# Editing a nanobody against a transposase helix-turn-helix protein

The starting design is a 118-residue nanobody that rests all three binding loops (CDRs) on a helical face of its target, a transposase putative helix-turn-helix domain-containing protein from Bacilli.

Target: MTLKGIRLRIYPNKEQQLKIKLNFSYNWFVWNQMLNMMITRYENNPQATFLNAFALNNLLPTLKSYYHWLKEAEITSLQVTNHDLVEAYKKFFKKTRSITQV

Starting nanobody: EVQLVESGGGLVQAGGSLRLSCAASGSISRRIRSRWYRQAPGKQRELVASINNFGNANYVDSVKGRFTISRDNAENTLYLQMNSLKPEDTAVYYCWDLRYGGDLDEYWGQGTQVTVSS

Computed backbone of the complex, before any changes:
Amino acid sequence: MTLKGIRLRIYPNKEQQLKIKLNFSYNWFVWNQMLNMMITRYENNPQATFLNAFALNNLLPTLKSYYHWLKEAEITSLQVTNHDLVEAYKKFFKKTRSITQV
Amino acid sequence: EVQLVESGGGLVQAGGSLRLSCAASGSISRRIRSRWYRQAPGKQRELVASINNFGNANYVDSVKGRFTISRDNAENTLYLQMNSLKPEDTAVYYCWDLRYGGDLDEYWGQGTQVTVSS
Repeated sequence: MTLKGIRLRIYPNKEQQLKIKLNFSYNWFVWNQMLNMMITRYENNPQATFLNAFALNNLLPTLKSYYHWLKEAEITSLQVTNHDLVEAYKKFFKKTRSITQV
Repeated sequence: EVQLVESGGGLVQAGGSLRLSCAASGSISRRIRSRWYRQAPGKQRELVASINNFGNANYVDSVKGRFTISRDNAENTLYLQMNSLKPEDTAVYYCWDLRYGGDLDEYWGQGTQVTVSS
């Protein structure tokens, strides 16, 4: 049961639902590509500088050149994904680094 | 909460083979990357093999061609097939998972002993 009477509820049609599902899949793909790249980068060189969201956003055109279907993704959502990924990785890295230093 | 349990370790003669398993239980979190580490007595823990969620595997040079990392997503199990074992492979082997379920978290197994006799 959704809460009605508090706010207007929007129900996307079938075409809109497909577009939302596709955009979610595109963002999950970018999340995984960027995360795997960051992990490998650190494994190869622990002295590598930490990549921020701006750096990841600058890689999006290159990623789209290899995976042309990513051009269908809403660009702002990909940038939010990169921002959220960087925050998640920073939290994890601090946790892992603390464990390693002990 | 995810729990990892290794099995398949034991005593084996040089040149022999072992297959390690790492069963994961609990959590609906998404698996990002899995690894096998090993630690010989008096030595630092070292990476042995890694596999990411795209299926790409990487190995330390000393085990390339002899060890194979794989996983069965349906059974939530990680494997390490170890062939042509050498006494220097003697160590406690640990499985490791990186998972995402709102946060990134790592999980470690308790380890399984592998002893390769000369």

Numbering is sequential along each chain rather than by an antibody scheme. The binder's CDR1 arginines pair with target Glu43, CDR2 meets target Asn32 and Asn36, and CDR3 covers hydrophobic residues while pairing with target Lys91 and Lys95.

All structures and binding outcomes here are computed, not measured. Each candidate is compared with the parent sequence, the best design so far.

## N52M, F54W, L104M and D105Q

What happens when N52M and F54W enlarge CDR2 side chains while L104M and D105Q alter CDR3?

Result: Predicted affinity decreases sharply, and no reliable pose emerges. In the parent sequence, Leu104 nestles against target Leu35, Tyr89 and Phe92, and Asp105 pairs with target Lys95. Losing that branched shape and charge may matter, although the CDR2 edits could contribute.

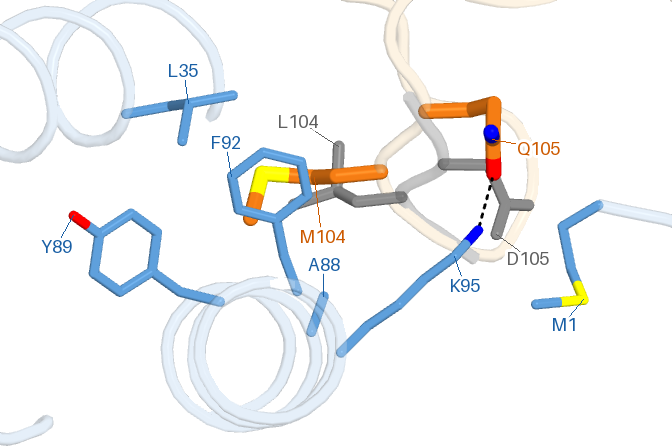
L104M and D105Q, with old side chains gray, new ones orange, and target residues including Leu35, Phe92 and Lys95 blue. Each close-up shows one of several predicted models, with close polar atoms joined by dashes; the text follows the consensus of the predictions, so the two can differ.

## R35L and E106L

How does the binder fare when R35L in CDR1 and E106L in CDR3 trade charges for leucines?

Result: It is predicted to bind far worse, with its placement uncertain. Leucine cannot reproduce the salt bridge from binder Arg35 to target Glu43, a plausible cost. Binder Glu106, which lies against target Phe92, changes too, so the effects are inseparable.

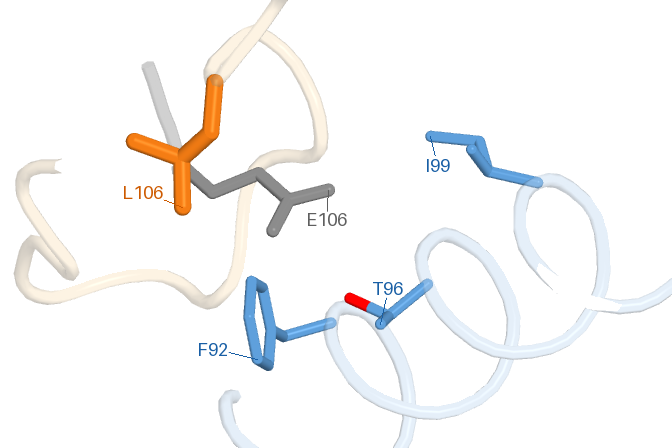
E106L overlaid on the parent pose near target Phe92 and Thr96.

## R30P, I32L, N52L and Y100R

What follows from R30P and I32L in CDR1, N52L in CDR2 and Y100R in CDR3?

Result: The modelled interface deteriorates severely, leaving no dependable pose. Binder Tyr100 normally lies against target Trp28 and Trp31, which may suit a ring better than a flexible, charged chain. Proline could also distort CDR1 where Arg30 meets target Trp28.

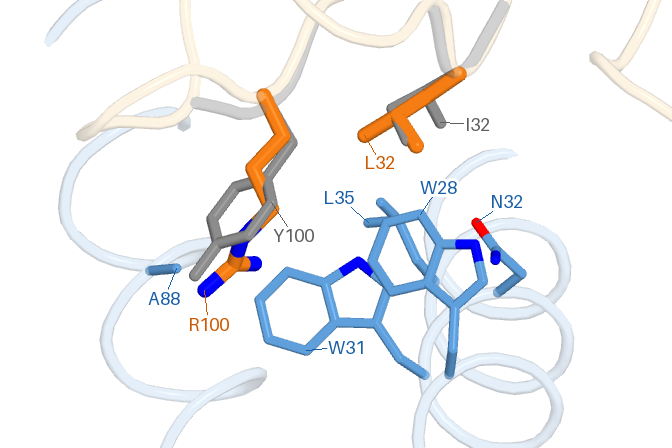
Y100R and I32L overlaid on the parent pose near target Trp28, Trp31 and Leu35.

## R30Y and F54W

What do large aromatic residues bring, through R30Y in CDR1 and F54W in CDR2?

Result: Predicted affinity is essentially unchanged, and the parent sequence stays. Binder Tyr30 touches target Trp28 as arginine does. Binder Trp54 keeps phenylalanine's contacts with target Asn32 and Gln33 and also reaches Asn36, without evident benefit.

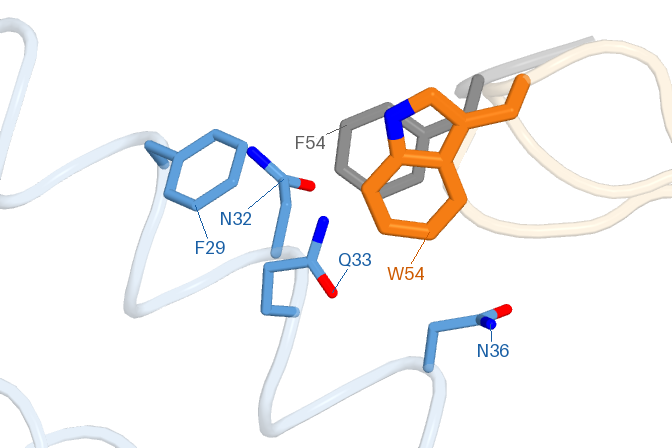
F54W beside target Asn32, Gln33 and Asn36.

## R30T, R33Q, Y100N and L104V

How do smaller side chains fare, with R30T and R33Q in CDR1 and Y100N and L104V in CDR3?

Result: These edits are expected to reduce affinity greatly, and the binder cannot be placed reliably. Glutamine lacks the charge that pairs binder Arg33 with target Glu43, while the smaller CDR3 residues probably cover less of target Trp31 and Phe92.

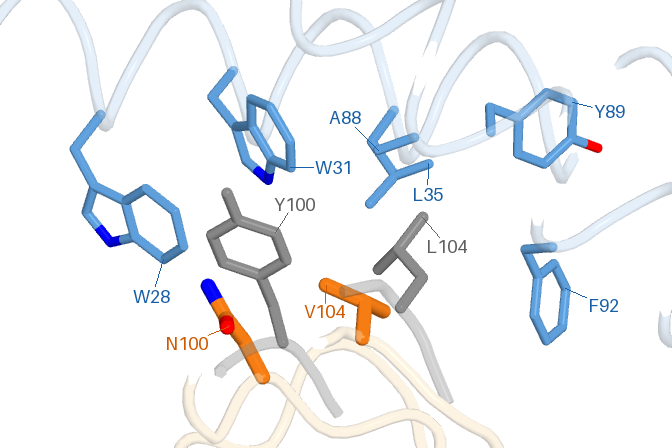
L104V and Y100N overlaid on the parent pose near target Trp31, Leu35 and Phe92.

## R30K, R35F, D103P and D105N

What if CDR1 takes R30K and R35F while CDR3 takes D103P and D105N?

Result: The combination is predicted to weaken binding drastically, with no trustworthy pose. Binder Arg35, Asp103 and Asp105 ordinarily form salt bridges with target Glu43, Lys91 and Lys95, respectively. Their replacements are neutral, suggesting that charge matching matters.

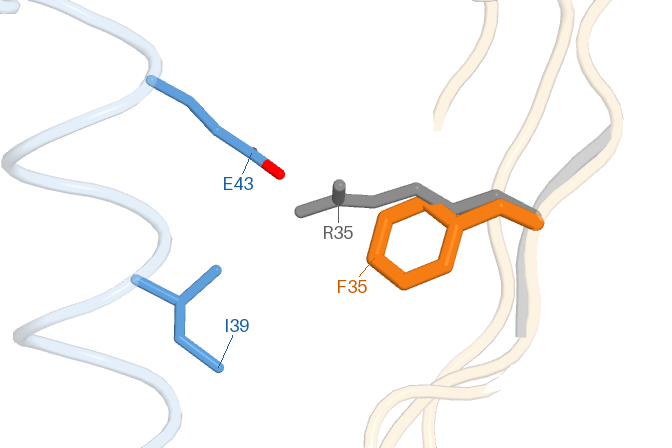
R35F overlaid on the parent pose near target Ile39 and Glu43.

## N53S and F54S

How does CDR2 respond to the small polar residues of N53S and F54S?

Result: Predicted affinity decreases. Binder Ser53 keeps the hydrogen bond to target Asn36 but loses the one to Asn32. Binder Ser54 only grazes target Gln33 and Asn36, where phenylalanine rests against Asn32 and Gln33. Serine seems too short here, and binder Arg33 also loses its hydrogen bond to target Asn36.

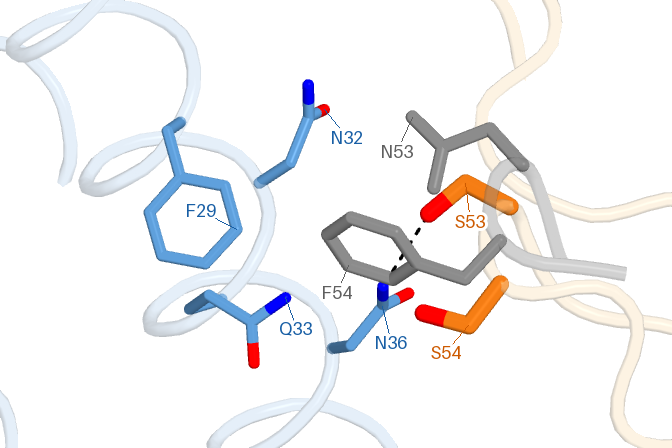
F54S and N53S beside target Asn32, Gln33 and Asn36.

## D103S and L104V

What does trimming neighbouring CDR3 residues with D103S and L104V do?

Result: This candidate is predicted to bind much worse, and its pose is unresolved. Serine cannot supply binder Asp103's salt bridge to target Lys91. Valine remains hydrophobic but may not reach as far as leucine toward target Leu35, Tyr89 and Phe92.

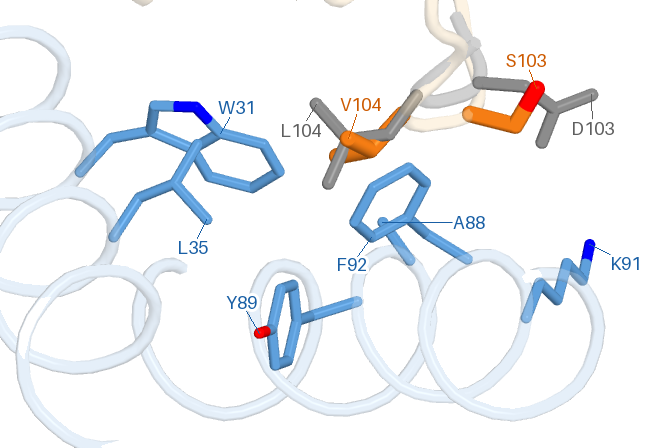
L104V and D103S beside target Tyr89, Lys91 and Phe92.

## L98G and Y100V

What comes of reducing bulk elsewhere in CDR3 with L98G and Y100V?

Result: The modelled interface deteriorates greatly, with no convincing placement. Glycine removes the side chain touching target Phe92, and valine replaces the ring against target Trp28 and Trp31. Lost packing and a looser loop are both plausible causes.

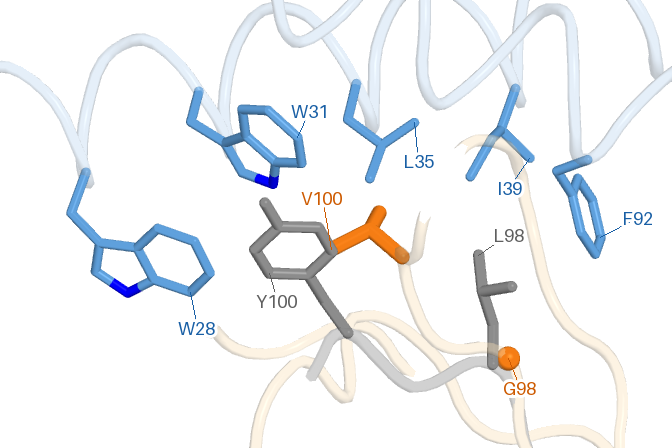
Y100V and L98G overlaid on the parent pose near target Trp28, Trp31 and Phe92.

## R33F, N52L, N56I and L98I

What happens with R33F in CDR1, N52L and N56I in CDR2, and L98I in CDR3?

Result: Predicted affinity increases greatly, and this becomes the parent sequence. Binder Phe33 gives up arginine's salt bridge and hydrogen bond to lie against target Leu35 and Asn36. Binder Leu52 meets target Gln33 and Asn36, where asparagine hardly reaches. Binder Ile56 gains contact with target Phe29 and Tyr67, and binder Ile98 touches target Leu35 as well as Phe92.

Neighbours adjust too. Binder Arg35 gains hydrogen bonds to target Asn36 and Thr40, binder Asn53 loses its own to target Asn32 and Asn36, and binder Phe54 moves off target Asn32. Broader hydrophobic packing probably outweighs the lost polar bonds, but no single edit can take the credit.

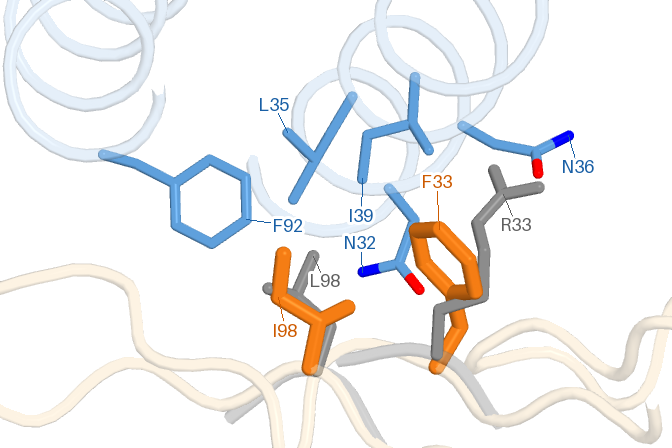
R33F and L98I near target Leu35, Asn36 and Phe92, with the earlier binder overlaid on the candidate's pose.

## F54L and A57T

How do F54L and A57T, both in CDR2, affect this parent sequence?

Result: They are predicted to strengthen binding, and both carry forward. Binder Leu54 touches target Phe29 and Trp69, as phenylalanine does in the parent sequence, while position 57 makes no steady contact either way. Leucine may fit those rings better, but the contacts do not explain the gain.

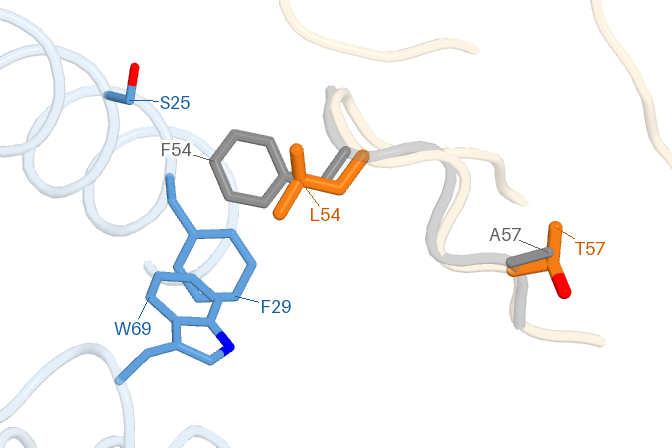
F54L and A57T with target Ser25, Phe29 and Trp69.

## I28S and N53D

What is the effect of adding polarity through I28S in CDR1 and N53D in CDR2?

Result: The modelled interface improves, and both edits join the parent sequence. Where asparagine simply touches target Asn32, binder Asp53 adds a backbone hydrogen bond to it and reaches target Phe29, suggesting a better seated loop. Binder position 28 has no lasting target contact before or after, though it could act indirectly.

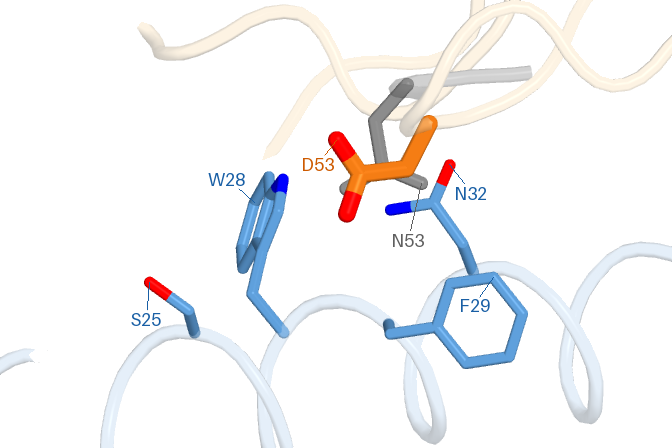
N53D beside target Trp28, Phe29 and Asn32.

## D53W and D105Q

What if D53W in CDR2 and D105Q in CDR3 replace two acidic residues?

Result: Predicted affinity decreases steeply, and no credible pose remains. Tryptophan may crowd the space binder Asp53 occupies beside target Phe29 and Asn32, while glutamine cannot keep the salt bridge to target Lys95.

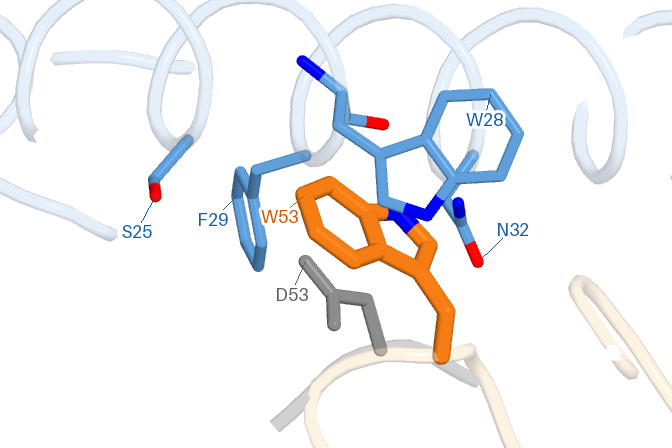
D53W overlaid on the parent pose near target Phe29 and Asn32.

## R30M and D53N

How does R30M in CDR1 combine with D53N, which restores asparagine in CDR2?

Result: The pair is expected to reduce affinity sharply, leaving the pose in doubt. The edits may disturb binder Arg30 against target Trp28 and binder Asp53 against target Phe29 and Asn32. Earlier designs accommodate tyrosine at 30 and asparagine at 53, so the size of the loss is unexplained.

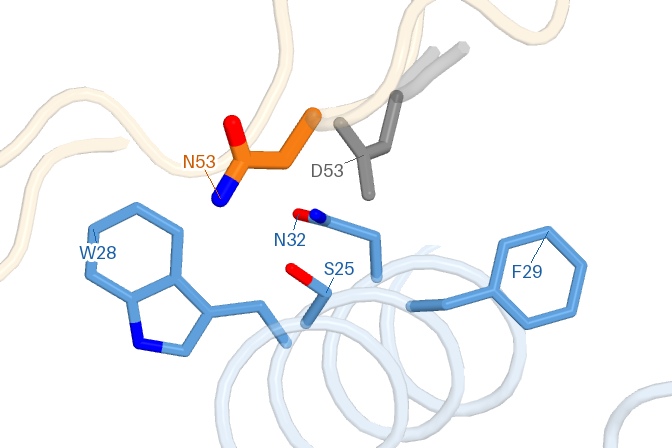
D53N beside target Trp28, Phe29 and Asn32.

## Y100F and L104V

What do the conservative CDR3 edits Y100F and L104V produce?

Result: The candidate is predicted to bind far worse and lacks a reliable placement. Binder Tyr100, against target Trp31, loses only its hydroxyl, while binder Leu104, among target Leu35, Ala88, Tyr89 and Phe92, shortens. Every candidate with L104V fares poorly, suggesting that reach matters, although that edit never appears alone.

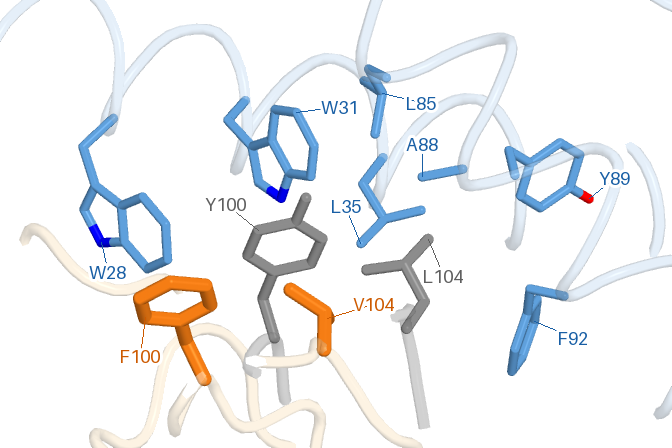
L104V and Y100F overlaid on the parent pose near target Trp31, Tyr89 and Phe92.

## F33Y and Y100K

What happens when F33Y adds a hydroxyl in CDR1 and Y100K adds a charge in CDR3?

Result: The modelled interface deteriorates badly, with no clear pose. Lysine removes the ring beside target Trp31, and the added hydroxyl may fit awkwardly where binder Phe33 meets target Leu35 and Asn36.

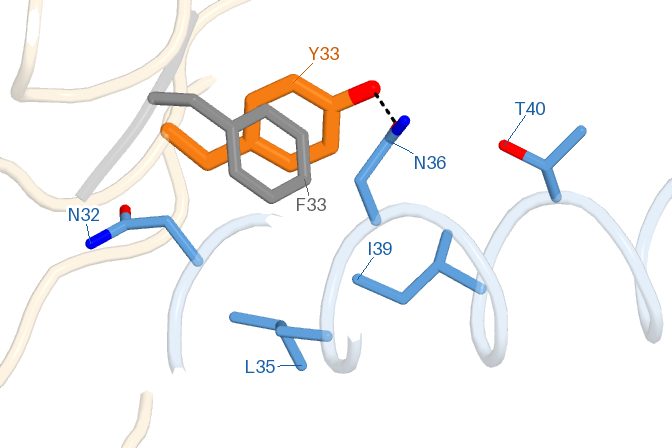
F33Y beside target Leu35, Asn36 and Ile39.

## L52D, D53N, I98L and Y100K

How do L52D and D53N in CDR2 work alongside I98L and Y100K in CDR3?

Result: Together they are predicted to weaken binding greatly, and the complex is poorly defined. D53N and I98L restore starting residues. The other edits put charges where binder Leu52 meets target Gln33 and Asn36 and binder Tyr100 meets target Trp31, and burying those charges may be costly.

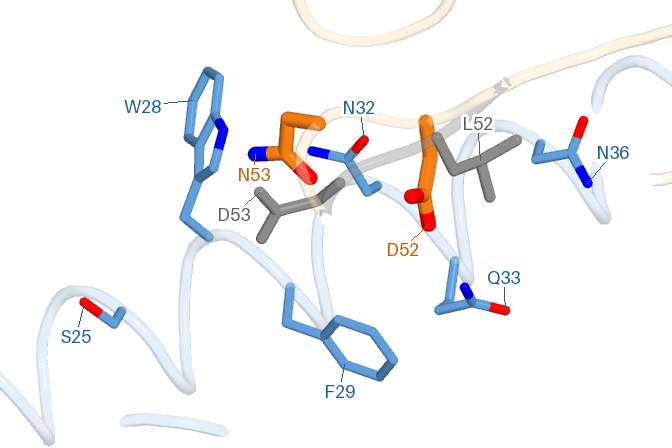
D53N and L52D overlaid on the parent pose near target Asn32, Gln33 and Asn36.

## R35K, D103N, L104R and E106T

What follows from R35K in CDR1 with D103N, L104R and E106T in CDR3?

Result: Predicted affinity decreases drastically, without a dependable pose. The acids pairing with target Lys91 and Arg97 disappear, and arginine replaces hydrophobic binder Leu104, so CDR3 may repel this basic region. Lysine may also miss binder Arg35's hydrogen bonds to target Asn36 and Thr40.

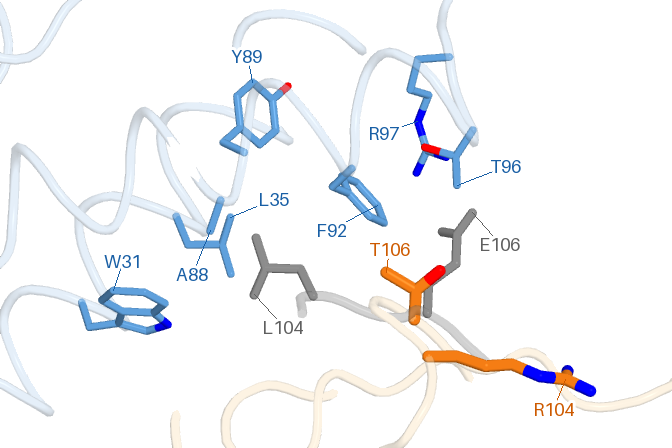
L104R and E106T overlaid on the parent pose near target Leu35, Phe92 and Arg97.

## What this target wants from a binder

The best design carries I28S, R33F, N52L, N53D, F54L, N56I, A57T and L98I. It has a confidently modelled interface and is predicted to bind far better than the start.

Final sequence: EVQLVESGGGLVQAGGSLRLSCAASGSSSRRIFSRWYRQAPGKQRELVASILDLGITNYVDSVKGRFTISRDNAENTLYLQMNSLKPEDTAVYYCWDIRYGGDLDEYWGQGTQVTVSS

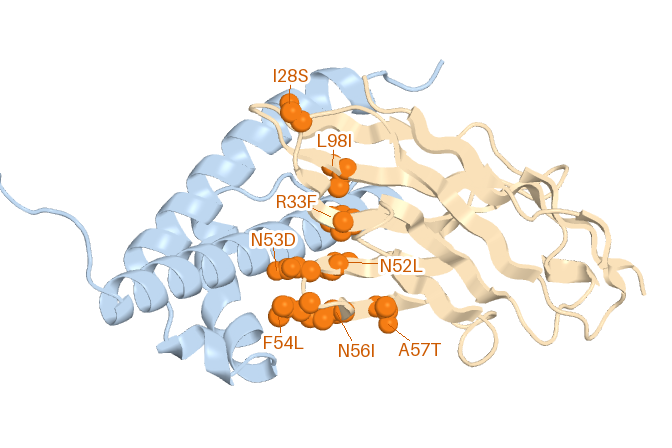
The whole final complex, with the target pale blue, the binder pale orange and side chains that differ from the start as orange spheres.

The predictions favor broad hydrophobic coverage. Binder Ile32, Phe33, Ile98 and Leu104 gather around target Leu35, with the latter two also on target Phe92. Binder Tyr100 meets target Trp31, while binder Leu54 and Ile56 cover the aromatic patch of target Phe29, Tyr67 and Trp69. Nearby, the models favor nonpolar Leu52 and compact Asp53 in the binder.

They also favor matched charges around this core: binder Arg35 for target Glu43, and binder Asp103, Asp105 and Glu106 for target Lys91, Lys95 and Arg97. Yet a salt bridge can be expendable, as the replacement of binder Arg33 shows.

The predictions argue against neutralizing those retained charges, replacing Tyr100 or Leu104, removing the side chain at 98, or putting serines at 53 and 54 or a bulky ring at 53. Because every candidate combines edits, these preferences for individual binder positions remain inferences.